# Designing a nanobody against a DnaA helix-turn-helix domain

The target is the helix-turn-helix domain of a DnaA protein from Bosea lathyri. The binding site is mostly helical, running along the N-terminal helix and onto neighbouring helices and loops.

Target sequence: MGLQVNARLQHEIALMAARFRVEPEDIVGRSRLRMAGKARRAVWSRLVTRYPGGAFGIAALAQMFDRTPEAIRRGIEHHRSKRKYWKRPKTRKGKPS

Starting nanobody: QVQLVESGGRLVQTGGSLRLSCAASGDTSNIVSMGWFRQAPGKEREFVAAILGVDDEPYYADSVAGRFTISRDNAKNTVALQMNSLKPEDTAIYYCAAFKSRGPFRVETYWGQGTQVTVSS

Structure prediction before any mutation:
């Protein structure tokens, strides 16, 4: 995994762990804590949305988190269906990531 | 192992501006990103802004986007938060956070002691 890809992944894990008050290990692993599941799905959704172009596609996330592609897809869909309770990044044009 | 010291919090009027600063010291190797969280009395701590160390990509909560700007000085391991158009709702203790990598999927979080920002009407 390249240096920039690692940094982006670690940043999102740490940020969501802090926002949902769980440990980074709960996001990375298979913790069944409700807030860990929420944080993990947010990490997947944010990576796919912010970094289009394949580095964080469904297959890549599945490999990184040791899940099936369908589990990743369902998790992202679940998160997006609940987003009225989360603020999402602005969609206006700005600095590219 | 990482010490974070915030500064710059004070009383300001609605519509005013304020700049917070956070300096990291100690073992600052492998800090992936730094940012700001805040906690108002009787509320849970909330994310404000963060900046990714590798490319200075900024991240903002919707409530502050367009009013706050996060920036970084790599030479001093310092992160700053420029806060404009301040509202009473921005009143909180602002905490600096640093996220340090301990491996491919392992990150430690370090917190400062906080700096108080009060926005009067």
């Amino acid at each position: 995994m390249g240096l920039q890809v690692n940094a982006r992944l670690q940043h999102e894990i740490a940020l969501m762990a802090a926002r949902f008050r769980v440990e980074p290990e709960d996001i990375v692993g298979r913790s069944r804590l409700r807030m860990a599941g929420k944080a993990r799905r947010a990490v997947w959704s944010r990576l796919v949305t912010r970094y289009p172009g394949g580095a964080f596609g469904i297959a890549a996330l599945a490999q990184m988190f040791d899940r099936t592609p369908e589990a990743i897809r369902r998790g992202i869909e679940h998160h997006r269906s609940k987003r009225k309770y989360w603020k999402r990044p602005k969609t206006r044009k700005g600095k590219p990531s | 192992q990482v010490q974070l010291v915030e500064s710059g919090g004070r009383l300001v009027q609605t519509g005013g501006s304020l700049r917070l600063s956070c300096a990291a010291s100690g073992d600052t190797s492998n800090i992936v990103s730094m940012g700001w969280f805040r906690q108002a009395p009787g509320k849970e701590r909330e994310f404000v802004a963060a900046i990714l160390g590798v490319d200075d990509e900024p991240y903002y909560a919707d409530s502050v986007a367009g009013r706050f700007t996060i920036s970084r000085d790599n030479a001093k391991n310092t992160v700053a938060l420029q806060m404009n158009s301040l509202k009473p709702e921005d009143t909180a203790i602002y905490y600096c956070a640093a996220f340090k990598s301990r491996g491919p999927f392992r990150v430690e979080t370090y917190w400062g002691q906080g700096t108080q920002v009060t926005v009067s009407s």

Residues are numbered sequentially along each chain, not by an antibody scheme. Every structure and outcome here comes from computational prediction rather than measurement. Each candidate is made from the running best and compared with it.

## S33D and L52R

The binder's S33, in CDR1, hydrogen-bonds to target H11, while L52, in CDR2, rests against target A7 and H11. The binder bearing S33D and L52R is predicted to stick far worse than the starting design.

No reliable binding arrangement emerges. Charges may be unwelcome around H11, but either substitution could be responsible.

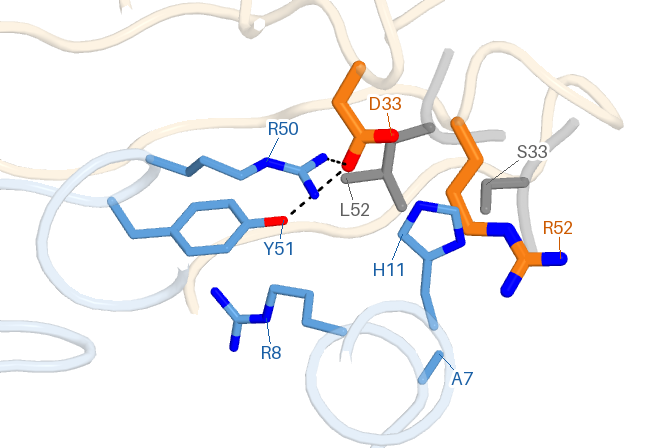
S33D and L52R near target A7, R8 and H11, with old side chains gray, new ones orange and target residues blue. In every panel, a dashed line is a polar contact in that particular model; only those that persist from model to model count as bonds in the text.

## R106L

The binder's R106, in CDR3, only grazes target E25. Adding R106L should make little difference to predicted binding.

Leucine lies against E25, but this position seems peripheral. R106 stays.

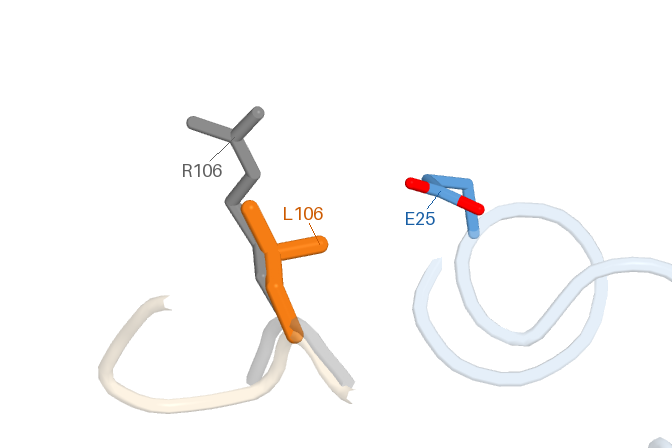
R106L beside target E25.

## Y59H

In CDR2, the binder's Y59 leans on target H11 and R50 and hydrogen-bonds to Y51. Think of Y59H as a predicted upgrade to binding.

Histidine keeps contact with R50 and hydrogen-bonds to H11, R46 and R50. A smaller polar side chain probably fits this polar cluster better. This candidate becomes the running best.

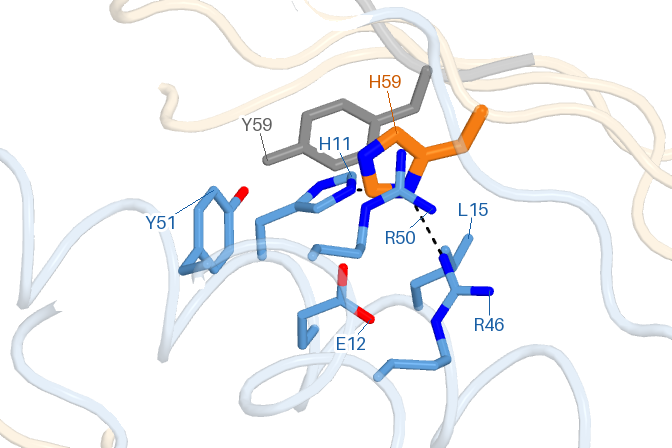
Y59H among target H11, R46, R50 and Y51.

## V107I

The binder's V107, in CDR3, sits against target Q10 and A14. With V107I, the binder is expected to stick about as well as the running best.

Isoleucine also reaches target I13 and P24, yet the extra contact brings no clear benefit. Valine apparently suffices and is kept.

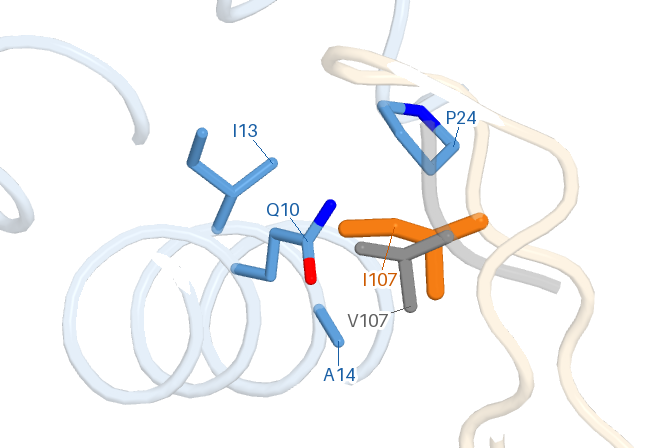
V107I with target Q10, I13, A14 and P24.

## F99L

The binder's F99, in CDR3, covers target A14 and L15. Adding F99L should make modelled binding far weaker.

The complex can no longer be placed with confidence. Leucine is still hydrophobic, so the size or flat shape of the ring probably matters. F99 stays.

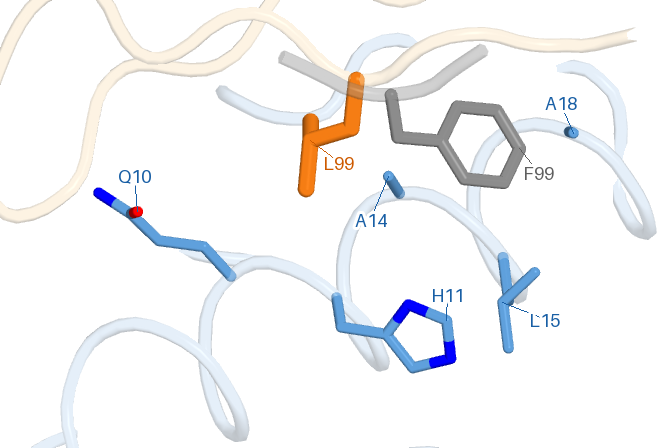
F99L near target H11, A14 and L15.

## F105G

Further along CDR3, the binder's F105 meets a hydrophobic patch of target L9, V28 and M64. Think of F105G as a predicted downgrade.

Glycine merely brushes target Q10, P24 and V28. Binder D55 gains a hydrogen bond to Q4, but F99 loses L15, S101 loses its bond to Q10 and W111 loses A18. Leaving the patch uncovered seems to loosen the wider interface, and the substitution is dropped.

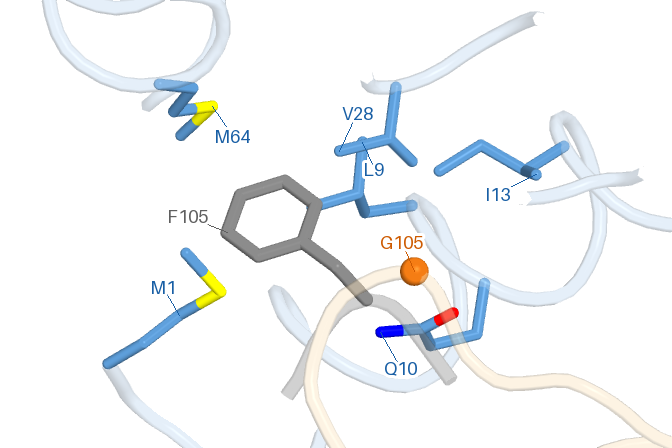
F105G near target L9, V28 and M64.

## F105L

The same phenylalanine, against target L9, V28 and M64, now becomes leucine. The binder bearing F105L is predicted to stick better than the running best.

Leucine keeps L9 and V28 while giving up M64. The patch may favor a compact aliphatic group over a rigid ring. F105L joins Y59H in the running best.

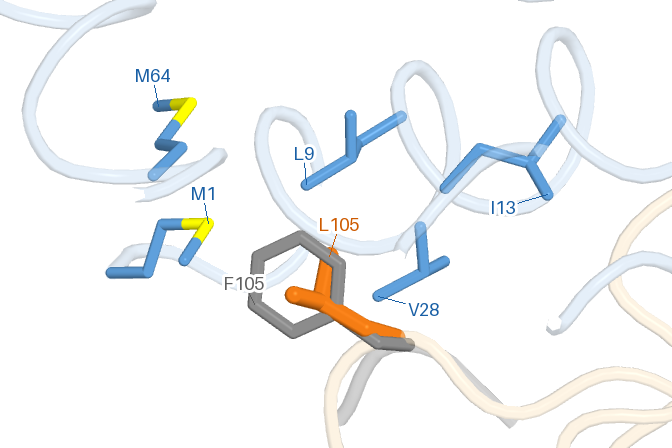
F105L with target L9, V28 and M64.

## V107R

In the running best, binder V107 touches target Q10, A14 and P24. Adding V107R should greatly weaken predicted binding.

The model finds no convincing complex. A long, charged side chain probably cannot settle in the largely nonpolar space that accepts valine or isoleucine. V107 stays.

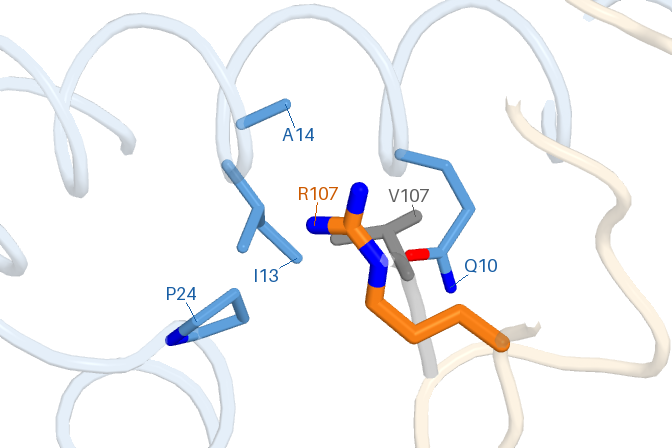
V107R near target Q10, I13, A14 and P24.

## P58T and S101G

The binder's P58, in CDR2, skims target R50, and S101, in CDR3, hydrogen-bonds to target Q10. Think of P58T with S101G as a computed upgrade.

Threonine still only skims R50, and glycine gives up the bond to Q10. Elsewhere, binder F47 gains contact with target R19, and F99 with H11. The loops may settle more comfortably, though neither substitution can be credited alone. Both enter the running best.

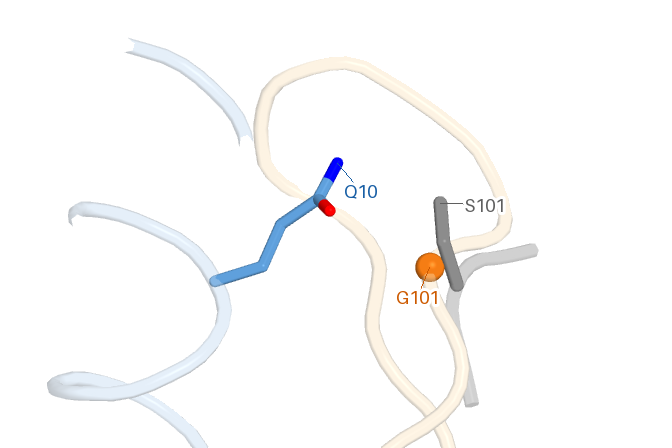
S101G beside target Q10.

## L105I

The binder's L105 rests on target L9 and V28. The binder bearing L105I is expected to hold on about as well as the running best.

Isoleucine adds target I13 and F65, while binder F37 loses L15. Either aliphatic shape seems to serve, and leucine is kept.

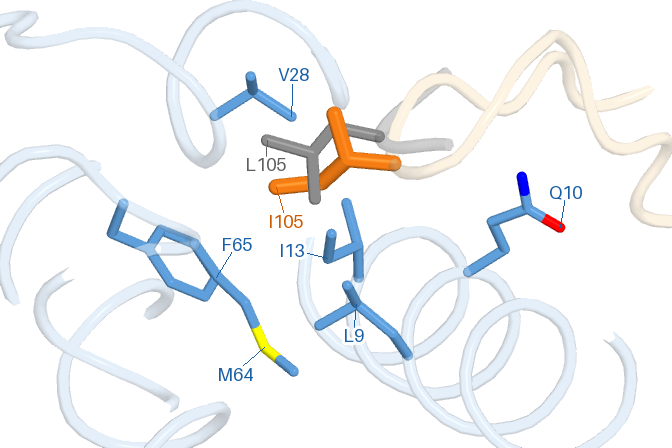
L105I among target L9, I13, V28 and F65.

## G101T

The binder's G101 makes only glancing contact with target Q10. Adding G101T should make predicted binding weaker.

Threonine hydrogen-bonds to Q10, as does the backbone of binder P104. However, binder V32 loses target A7, F47 loses R19 and V107 loses I13. A side chain here may shift the binder, costing more than the new bonds repay. G101 stays.

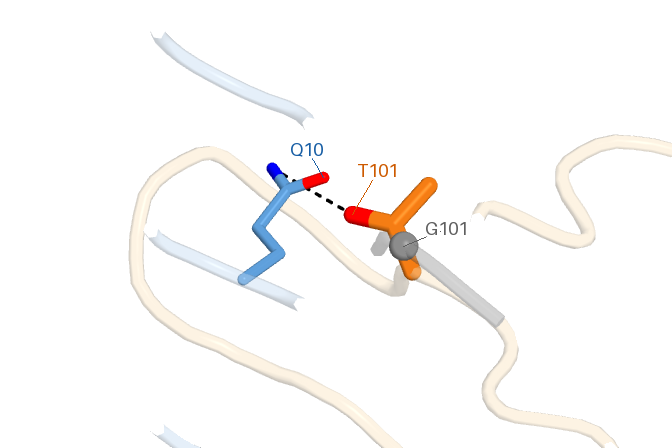
G101T beside target Q10.

## T109S

The binder's T109, in CDR3, lies at the fringe of target A14. Think of T109S as neutral for predicted binding.

Serine is equally marginal, suggesting that the missing methyl group contributes little, although binder F99 loses contact with target H11. T109 is retained.

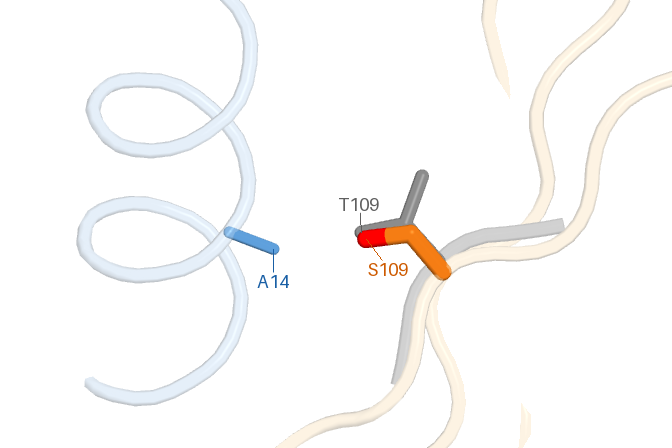
T109S near target A14.

## H59T

In the running best, binder H59 hydrogen-bonds to target H11 and R50. With H59T, the binder is predicted to stick about equally well.

Threonine bonds to R46 and R50 instead. Like histidine, it is polar and smaller than tyrosine, which may be what this position needs. H59 stays.

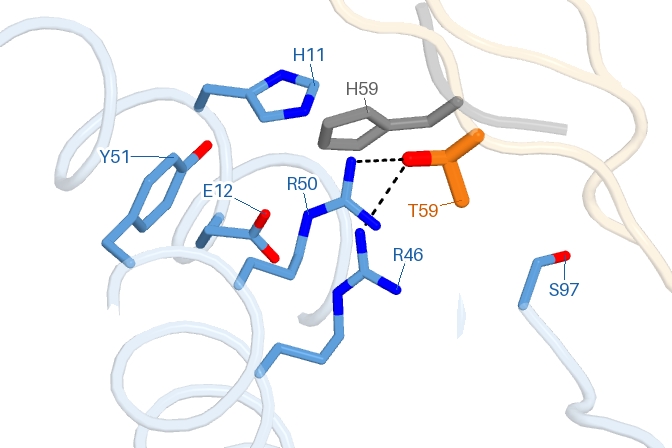
H59T among target H11, R46 and R50.

## F99D

The binder's F99 now spans target H11, A14 and L15. Adding F99D should make computed binding far weaker.

No dependable pose is found. Aspartate removes the ring and would put a charge against a mostly nonpolar surface. Taken with F99L, this suggests a need for a large aromatic group, and F99 remains.

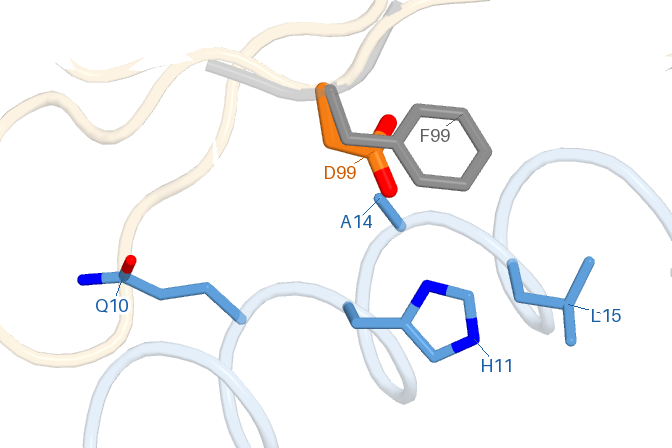
F99D, laid onto the earlier design's pose, near target H11, A14 and L15.

## T58S

The binder's T58 has only slight contact with target R50. Think of T58S as a neutral substitution in the prediction.

Serine makes no steady contact with the target, so direct contact from this position probably matters little. T58 is kept.

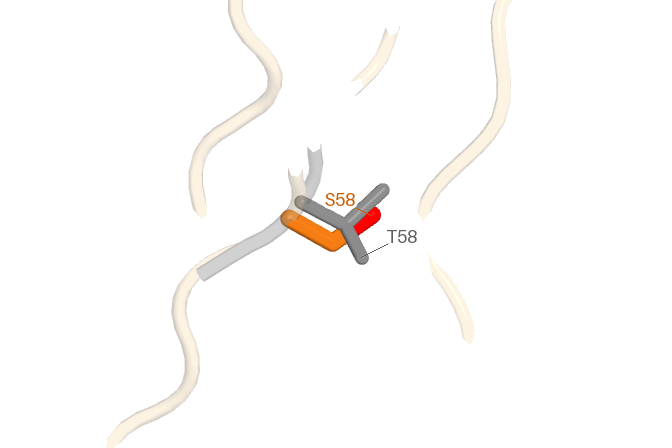
T58S, with no target residue close enough to be drawn.

## E57R and G101K

In CDR2, the binder's E57 forms a salt bridge with target R50 and hydrogen-bonds to Y51, while G101 grazes target Q10. The binder bearing E57R and G101K is predicted to stick far worse than the running best.

Arginine bonds to the backbone of R50 but forfeits the salt bridge and brings positive charge close to target R8. Lysine lies against Q10. Charge reversal is a plausible cause, but so is bulk at 101, and this candidate cannot separate them. Neither is kept.

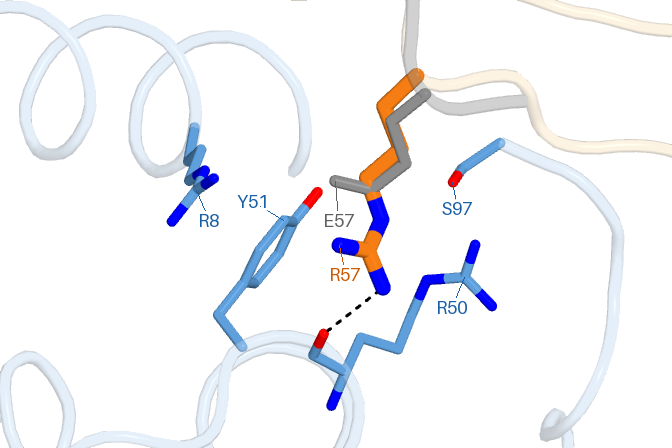
E57R near target R8, R50 and Y51.

## The overall best design

The best design carries P58T, Y59H, S101G and F105L. It is predicted to bind far better than the start, with a confidently modelled interface.

Final sequence: QVQLVESGGRLVQTGGSLRLSCAASGDTSNIVSMGWFRQAPGKEREFVAAILGVDDETHYADSVAGRFTISRDNAKNTVALQMNSLKPEDTAIYYCAAFKGRGPLRVETYWGQGTQVTVSS

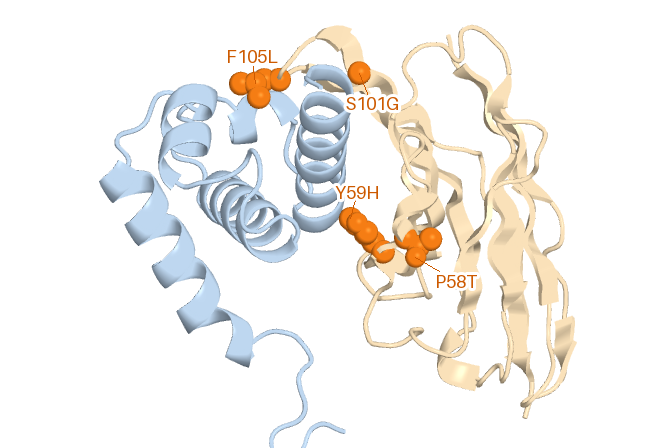
The final complex, with the target pale blue, the binder pale orange and side chains that differ from the start as orange spheres.

## What this target wants from a binder

The predictions favor hydrophobic cover along the target's first helix and the patch beside it. That means phenylalanine at binder 99 over target H11, A14 and L15, leucine or isoleucine at 105 against L9 and V28, and valine or isoleucine at 107. The binder's framework residues F37, F47 and W111 extend this cover around L15 and A18, though none was varied.

On the polar side, they favor histidine or threonine at binder 59 near target R50, and glycine at 101 beside Q10. Binder D55 and E57 pair with target R8 and R50 in the model, so acids look well placed there. Binder positions 58, 106 and 109 tolerate the changes tried.

The predictions argue against leucine or aspartate at 99, glycine at 105, arginine at 107 and threonine at 101. They also disfavor the pairs S33D with L52R and E57R with G101K. An added contact or hydrogen bond does not by itself improve predicted binding.